# Design Review: An Antibody Fv Against a Thalassavirus YopX Domain Protein

The target is the YopX protein domain-containing protein from Thalassavirus. Its binding site is a chemical patchwork: acidic side chains sit close to a lone lysine, exposed aromatic rings, and strand edges whose backbone can hydrogen-bond. A binder must answer negative charge without giving up the snug, greasy contacts between the charged spots. Structures and outcomes alike were computed by prediction at the interface; none was measured.

Target sequence: MKNFECVITSTQPDKYGNVITKEALEKFVGQSKHVYNSFDFSKPPVGMVQHTEIKGDMLIGRGTICDEFLEINDAFFVAPSFLIIKEGEENGHSVYEELEVMDYGLVLDHSDECATPIKEIK

Starting Fv, heavy chain (HC) then light chain (LC): VH: EVQLVQSGAEVKKPGASVKVSCKASGFTITSYYIHWVRQRPGQGLEWIGWIYAKRGRTMFDPKFQGKARITVDASISTAYLELSRLRSDDTAVYYCSRGLSNYWGQGTLVTVSS VL: AVVMTQTPLSLPVTLGQPASISCKSSQSLPVSGGGIGLNWFQQRPGQSPKRLIYLVSRRASGVPDRFSGSGSGTDFTLKISRVEAEDLGVYYCWQGQSDPVTFGQGTKLEIK

Predicted complex (target, then binder):
Amino acid sequence: MKNFECVITSTQPDKYGNVITKEALEKFVGQSKHVYNSFDFSKPPVGMVQHTEIKGDMLIGRGTICDEFLEINDAFFVAPSFLIIKEGEENGHSVYEELEVMDYGLVLDHSDECATPIKEIK
Amino acid sequence: EVQLVQSGAEVKKPGASVKVSCKASGFTITSYYIHWVRQRPGQGLEWIGWIYAKRGRTMFDPKFQGKARITVDASISTAYLELSRLRSDDTAVYYCSRGLSNYWGQGTLVTVSS
Amino acid sequence: AVVMTQTPLSLPVTLGQPASISCKSSQSLPVSGGGIGLNWFQQRPGQSPKRLIYLVSRRASGVPDRFSGSGSGTDFTLKISRVEAEDLGVYYCWQGQSDPVTFGQGTKLEIK
């Protein structure tokens, strides 16, 4: 297991125009959750997001991940899994106003352009 | 009001190129992904690619790589799809969409025939 | 790329009766947020596609509750509890979890 950091997601519109409000994104702060490869919850987790904070409109995550996922630079992203508690619609796309954080997925493609790949930290 | 208005129908010969426009109003075109999708006569939807002009990024289905080019001119709030080396099986209605949401252009028929 | 396979491709129906459409993906798709997962479009004749279902089971705004989506992993289903005339058209499942975006072949819902 190695330590990682990344931008998990943001309040910017994703590839499909969906938006997480800042208020909804704040629900991710202070929660530790497992990371599952490709959102496959039928298999053991491959890591954990242990610390979260918001910087501007971005959710920053830090935690631990299996070593092999850090061997290829800039390959993997951490994306959130959540239940939608409250949702609106604005300009023909979903606006997630309140979420319950479930776990995280390790993915090769992230729908939020502001997300960054996992990077090893000390 | 969010709108996407596309250029008119085109008739082309095999080997030619076509450039379809998609003019956006009611939103900042560079802040959203603009997708291009085609639908050949009597057939299903085929995704071509997207552009995210704020970051200068594009992505294409492999079968359109090197055939399609997607650009945005932010000064006139307009996205473009350019297809090169047209074949008869490129005959289709071409759509632009903001995020594959409920906001779609009206479609542009491109007919490729000898 | 993720292959989306719909069955049937043509679905003759009697108005007022239920309808069911199957979609299988070549890779597992999420059933909760974090990506767009498995989605359904409705395309009425001569119109652009419209959002119907997203994240497997969530109805888009304005979609009647006679439409429901279900499934997990690689197997997904769209159901219409009582088909109405306005429901006639083509239904596409699609995934946006991984680039490229991929669509099923479409299922044409038409009168028997």

Binder residues are numbered sequentially along each chain, not by an antibody scheme. In the starting model, HC Tyr33, Arg55 and Arg57 gathered around target Glu113. LC Ile36, Trp94 and Val101 packed against target Tyr16, while LC Tyr54 and Arg58 met target Glu87.

## LC p.Arg58Trp

LC Arg58, in CDR-L2, packed on target Ile84 and formed a salt bridge with target Glu87. This mutant replaced it with a large, uncharged aromatic. The mutation was computed to be unfavorable, so the starting design remained the running best. Trp58 still packed on Ile84 but had no contact with Glu87. The likely cost was the lost charge pairing, which an indole cannot supply.

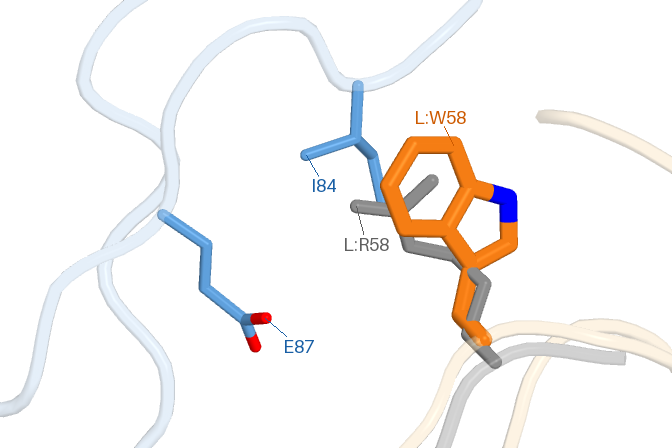
LC p.Arg58Trp near target Ile84 and Glu87, with the old side chain in gray, the new one in orange and the target's residues in blue. Only one of the repeated predictions is pictured each time, with dashes for its possible hydrogen bonds; the text counts only contacts that most of the models share.

## HC p.Tyr32Asp + HC p.Arg98Gln + LC p.Ser32Tyr + LC p.Gln97Arg

Four CDR positions changed together. HC Tyr32 had packed on target Pro13, and the HC Arg98 side chain had hydrogen-bonded to the backbone of target Asn91. LC Ser32 had hydrogen-bonded to target Ser81, and LC Gln97 had packed on target Phe39.

Together, the mutations were computed to be favorable, and this mutant became the running best. HC Asp32 now hydrogen-bonded to target His93, and Gln98 kept the bond to Asn91's backbone while packing on Gly92. LC Tyr32 lay against Phe39 and Ser81; Arg97 made only slight contact with Ser38 and Asp109. An acid beside a histidine and an aromatic beside a phenylalanine are both sensible pairings, but the gain cannot be assigned to any one mutation.

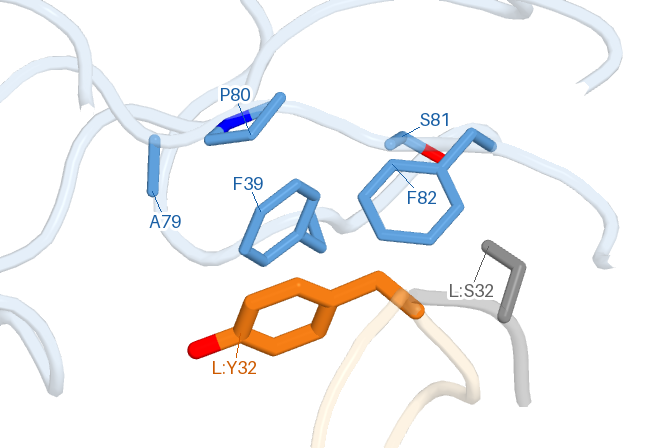
LC p.Ser32Tyr, one of the four mutations, near target Phe39, Ala79, Pro80, Ser81 and Phe82.

## HC p.Gly26Arg + HC p.Tyr33Ile + LC p.Tyr54Phe + LC p.Arg97Leu

This mutant altered both chains of the running best. HC Gly26 lay at the fringe near target Asn91. HC Tyr33 packed on target Asp14, Lys15 and Glu113 and hydrogen-bonded to the backbone of Glu113. LC Tyr54 packed on and hydrogen-bonded to target Glu87, and LC Arg97 made its slight contacts with Ser38 and Asp109.

The combination was computed to be strongly unfavorable and was dropped. The model did not place the binder reliably, so no new contacts can be read. Ile33 and Phe54 both lack the hydroxyl of the tyrosine they replaced, which may have contributed, but the four effects cannot be separated.

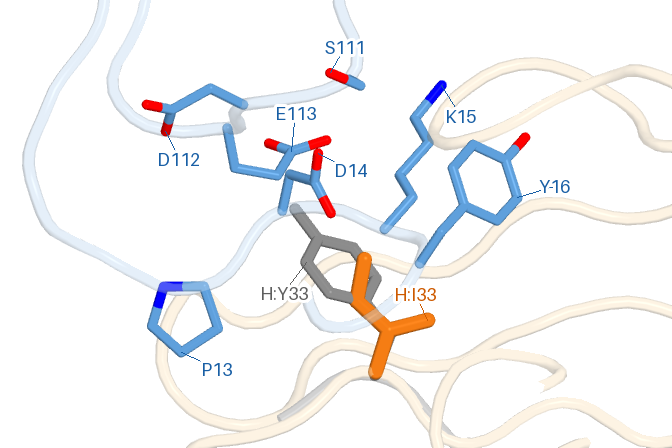
HC p.Tyr33Ile, laid onto the pose of the earlier design, near target Pro13, Asp14, Lys15, Tyr16, Ser111, Asp112 and Glu113.

## LC p.Arg58Phe

Here LC Arg58, still packed on target Ile84 and paired with target Glu87, became a phenylalanine in the running best. This was computed to be strongly unfavorable, and arginine stayed. The binding arrangement was too uncertain to show what Phe58 touched. As with tryptophan, an uncharged ring could not replace the salt bridge to Glu87, a plausible reason for the decline.

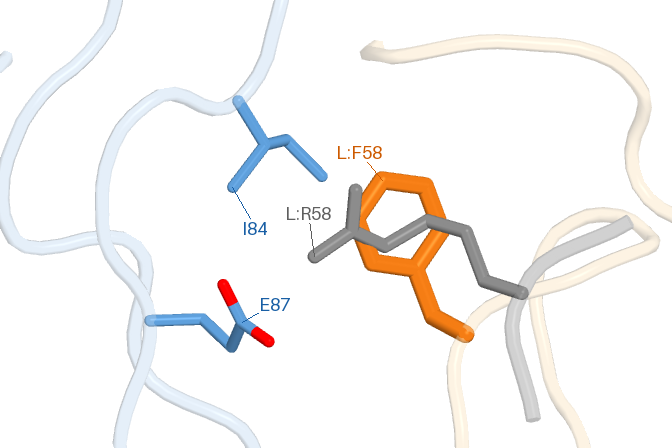
LC p.Arg58Phe near target Ile84 and Glu87.

## HC p.Tyr33Pro

HC Tyr33, in CDR-H1, was tested alone, starting from its packing on target Asp14, Lys15 and Glu113 and its hydrogen bond to Glu113's backbone. Proline in its place was computed to be strongly unfavorable, leaving the running best unchanged. Pro33 packed only on Lys15. HC Trp50 and Tyr52 picked up contacts with Glu113 and the Pro13 backbone, but HC Gln98 lost its bond to Asn91. Proline's small, nonpolar side chain probably could not cover the ground held by tyrosine.

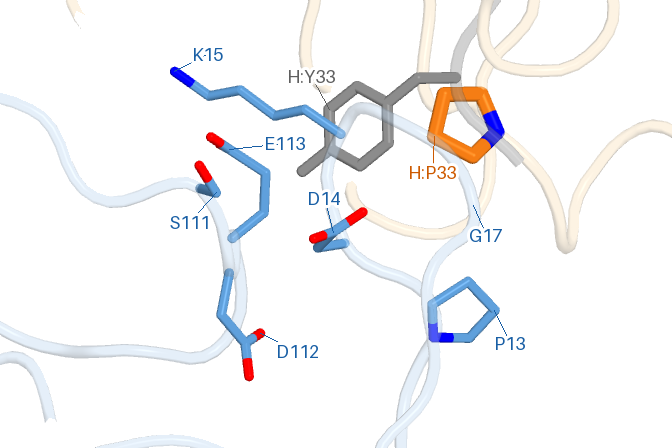
HC p.Tyr33Pro near target Pro13, Asp14, Lys15, Gly17, Ser111, Asp112 and Glu113.

## HC p.Gly26Ser

HC Gly26 sits in CDR-H1 at the edge of the interface, with only a faint contact to target Asn91. Adding a serine side chain to the running best was computed to be neither favorable nor unfavorable, and the mutation was not carried forward. Ser26 made the same faint contact. Packing by HC Val2 on Asn91 and by LC Ser98 on Asp109 disappeared from the model, yet the overall prediction hardly moved. A small change at the periphery probably had little to act upon.

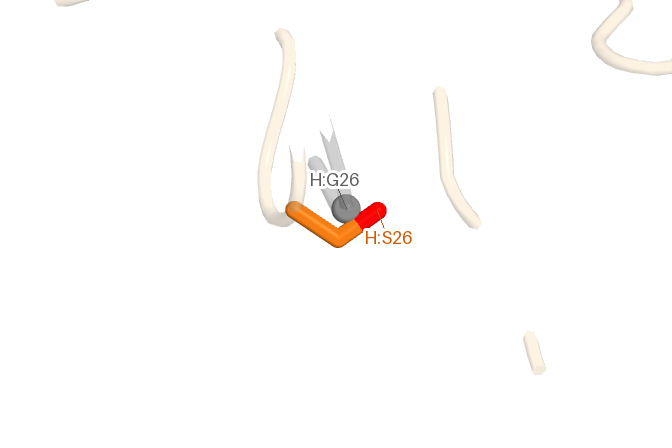
HC p.Gly26Ser, with no target residue close enough to be drawn.

## HC p.Gly99Ser + LC p.Arg58Asn + LC p.Arg97Gln + LC p.Ser98Asn

In the running best, HC Gly99 brushed target Lys15, Tyr16 and Gly17, while LC Arg58 held its contacts with Ile84 and Glu87. LC Arg97 lay near Ser38 and Asp109, and LC Ser98 packed on Asp109.

As a set, these mutations were computed to be unfavorable, and none was kept. HC Ser99 packed on Tyr16, but LC Asn58 had no lasting contact with the target, and Gln97 and Asn98 touched it only lightly. Losing the charge opposite Glu87 is a likely contributor, though the set does not isolate it.

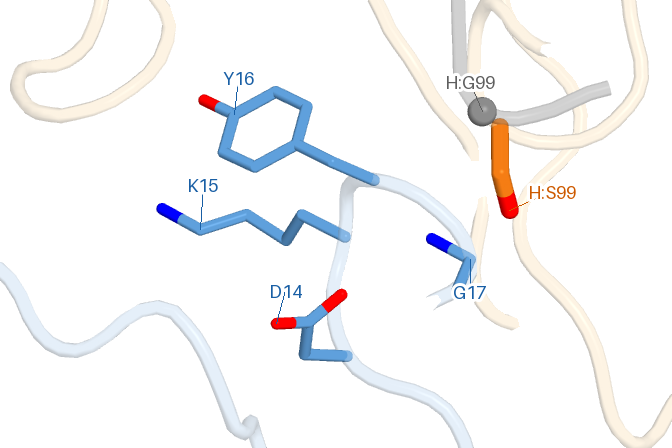
HC p.Gly99Ser, one of the four mutations, near target Asp14, Lys15, Tyr16 and Gly17.

## HC p.Arg55Met

HC Arg55, in CDR-H2, packed on target Cys114 in the running best. Methionine is also long and flexible, but carries no charge. The swap was computed to be strongly unfavorable, so arginine was retained. Met55 only grazed Glu113 and Cys114, and LC Ser98 no longer packed on Asp109. Loss of positive charge near acidic Glu113 may have mattered, although the model showed no salt bridge from Arg55 in the running best.

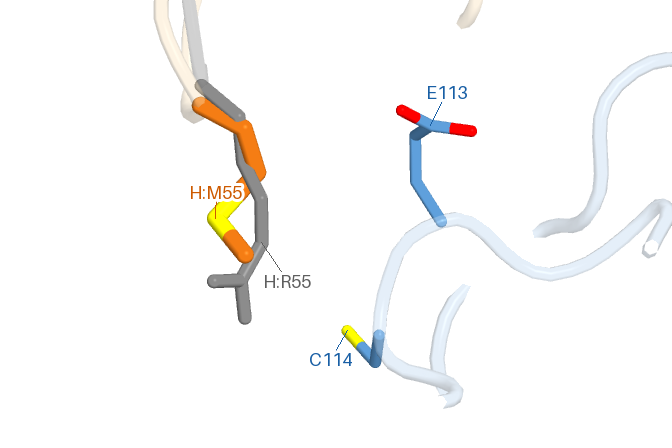
HC p.Arg55Met near target Glu113 and Cys114.

## HC p.Arg55Asn + HC p.Tyr103Lys + LC p.Gly33Leu + LC p.Arg58Ile

HC Arg55 again started from its packing on target Cys114. HC Tyr103 hydrogen-bonded to target Glu89 and packed on Gly92; LC Gly33 lay lightly against Pro80 and Phe82; LC Arg58 engaged Ile84 and Glu87.

This mutant was computed to be strongly unfavorable, and the running best stood. HC Asn55 did hydrogen-bond to Glu113, but Lys103 kept only the Gly92 packing, Leu33 made slight contacts, and Ile58 found no steady partner. Removing Arg58's charge probably hurt; how much each mutation contributed is unknown.

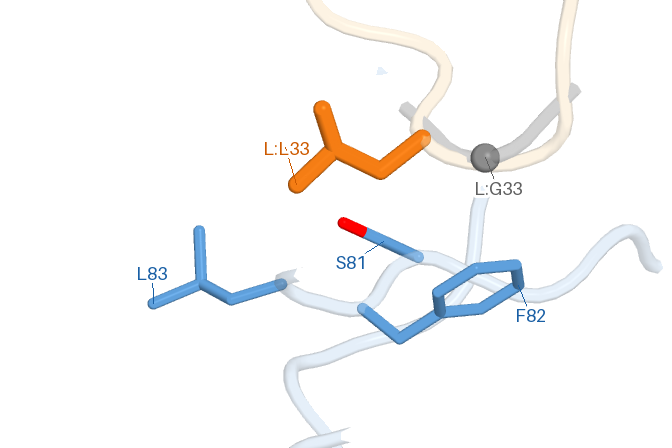
LC p.Gly33Leu, one of the four mutations, near target Ser81, Phe82 and Leu83.

## LC p.Ile36Asn

LC Ile36, in CDR-L1, packed on target Tyr16 and Ser111 in the running best. Its replacement by polar asparagine was computed to be strongly unfavorable and was rejected. Asn36 still packed on Tyr16 but not on Ser111. The backbone of LC Gly34 gained a hydrogen bond to Ser111, without rescuing the prediction. A polar amide is probably a poor substitute for a greasy side chain against a tyrosine ring.

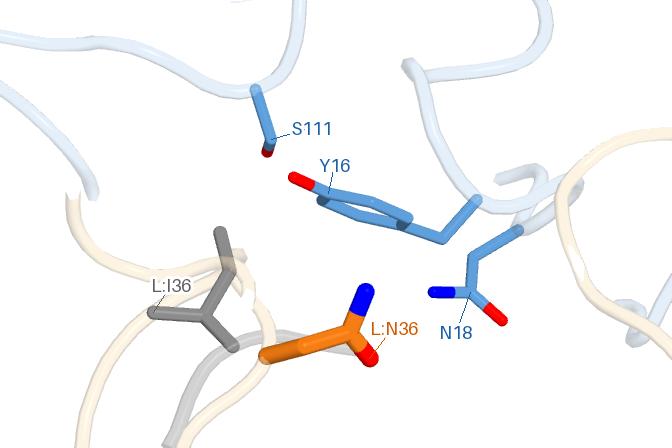
LC p.Ile36Asn near target Tyr16, Asn18 and Ser111.

## LC p.Tyr54Lys

LC Tyr54, a framework residue, packed on target Glu87 and hydrogen-bonded to it. Changing it to lysine in the running best was computed to be favorable, and this mutant became the new running best. Lys54 formed a salt bridge with Glu87 and hydrogen bonds to Ser94 and Tyr96. Nearby, the LC Arg51 side chain gained a hydrogen bond to Tyr16's backbone. A positive charge facing a glutamate is the simplest explanation.

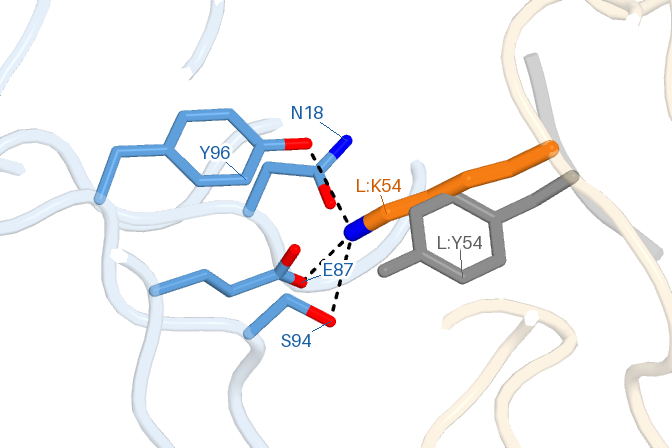
LC p.Tyr54Lys near target Asn18, Glu87, Ser94 and Tyr96.

## HC p.Ser101Thr

HC Ser101, in CDR-H3, lightly touched target Gly92. Threonine kept the hydroxyl and added a methyl group. The mutation was computed to be essentially neutral, and the running best kept its serine. Thr101 grazed Tyr16, Gly17 and Gly92, while LC Leu55 and Arg58 each lost a contact with Ile84. The extra methyl group apparently found no firm packing.

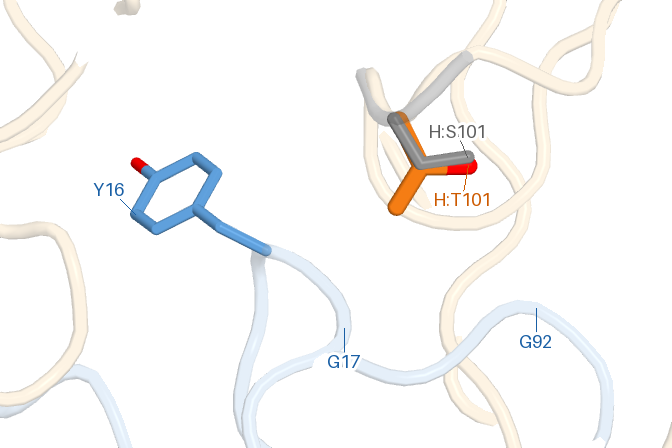
HC p.Ser101Thr near target Tyr16, Gly17 and Gly92.

## HC p.Gly99Ser

This mutation, previously seen within a set, was now made alone in the running best. HC Gly99 only skimmed target Lys15, Tyr16 and Gly17. On its own, serine was computed to be favorable, and the mutant became the running best. Ser99 packed on Tyr16, HC Trp50 reached Glu113, and HC Ser101 packed on Gly92. Some contacts were lost, including HC Gln98's packing on Gly92. The small added side chain probably filled space beside Tyr16.

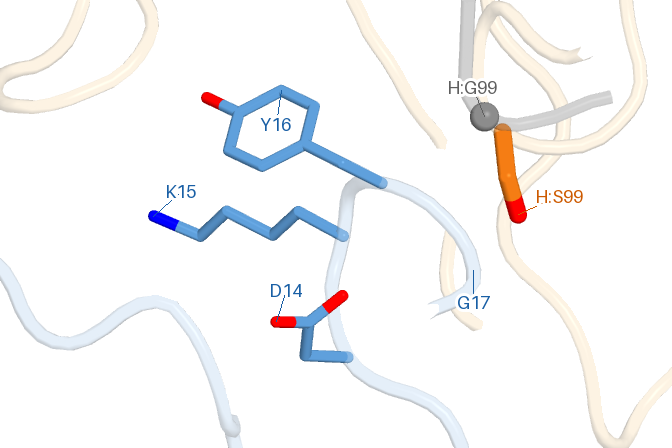
HC p.Gly99Ser near target Asp14, Lys15, Tyr16 and Gly17.

## HC p.Tyr33Leu

HC Tyr33 still packed on target Asp14, Lys15 and Glu113 and bonded to Glu113's backbone. Leucine, bulky but without a ring or hydroxyl, was computed to be strongly unfavorable, so tyrosine remained. Leu33 packed only on Lys15, and HC Asp32 no longer packed on His93. Size and greasiness alone were probably not enough here.

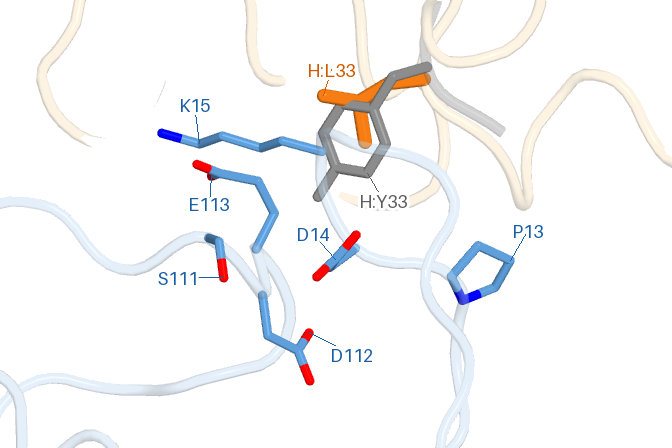
HC p.Tyr33Leu near target Pro13, Asp14, Lys15, Ser111, Asp112 and Glu113.

## The overall best design

The best design was the HC p.Gly99Ser mutant, which also carried HC p.Tyr32Asp + HC p.Arg98Gln and LC p.Ser32Tyr + LC p.Tyr54Lys + LC p.Gln97Arg. Relative to the start, it was computed to be strongly favorable, with a confidently predicted interface.

Final Fv, heavy chain then light chain: VH: EVQLVQSGAEVKKPGASVKVSCKASGFTITSDYIHWVRQRPGQGLEWIGWIYAKRGRTMFDPKFQGKARITVDASISTAYLELSRLRSDDTAVYYCSQSLSNYWGQGTLVTVSS VL: AVVMTQTPLSLPVTLGQPASISCKSSQSLPVYGGGIGLNWFQQRPGQSPKRLIKLVSRRASGVPDRFSGSGSGTDFTLKISRVEAEDLGVYYCWQGRSDPVTFGQGTKLEIK

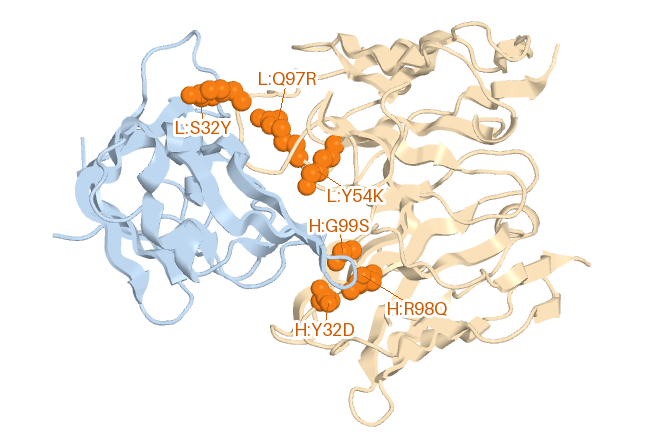
The whole final complex, with the target in pale blue, the binder in pale orange and the side chains that differ from the start as orange spheres.

## What this target wants from a binder

The predictions favored positive charge opposite target Glu87: arginine at LC 58 and lysine at LC 54. Both uncharged rings tested alone at LC 58 fared worse, and the sets that put asparagine or isoleucine there also failed.

Near target Lys15 and Glu113, they favored tyrosine at HC 33, whose ring and hydroxyl were not replaced by proline or leucine; isoleucine failed only as part of a set. Arginine was preferred to methionine at HC 55, while asparagine there was tested only in company.

Around target Tyr16, the predictions favored a greasy side chain at LC 36 and a small serine at HC 99. HC 26 and HC 101 tolerated small changes without benefit. Aspartate at HC 32 and tyrosine at LC 32 arrived in a successful set, so their separate value remains open.

The predictions advise against removing charge opposite Glu87, trimming HC Tyr33, or placing a polar amide at LC 36.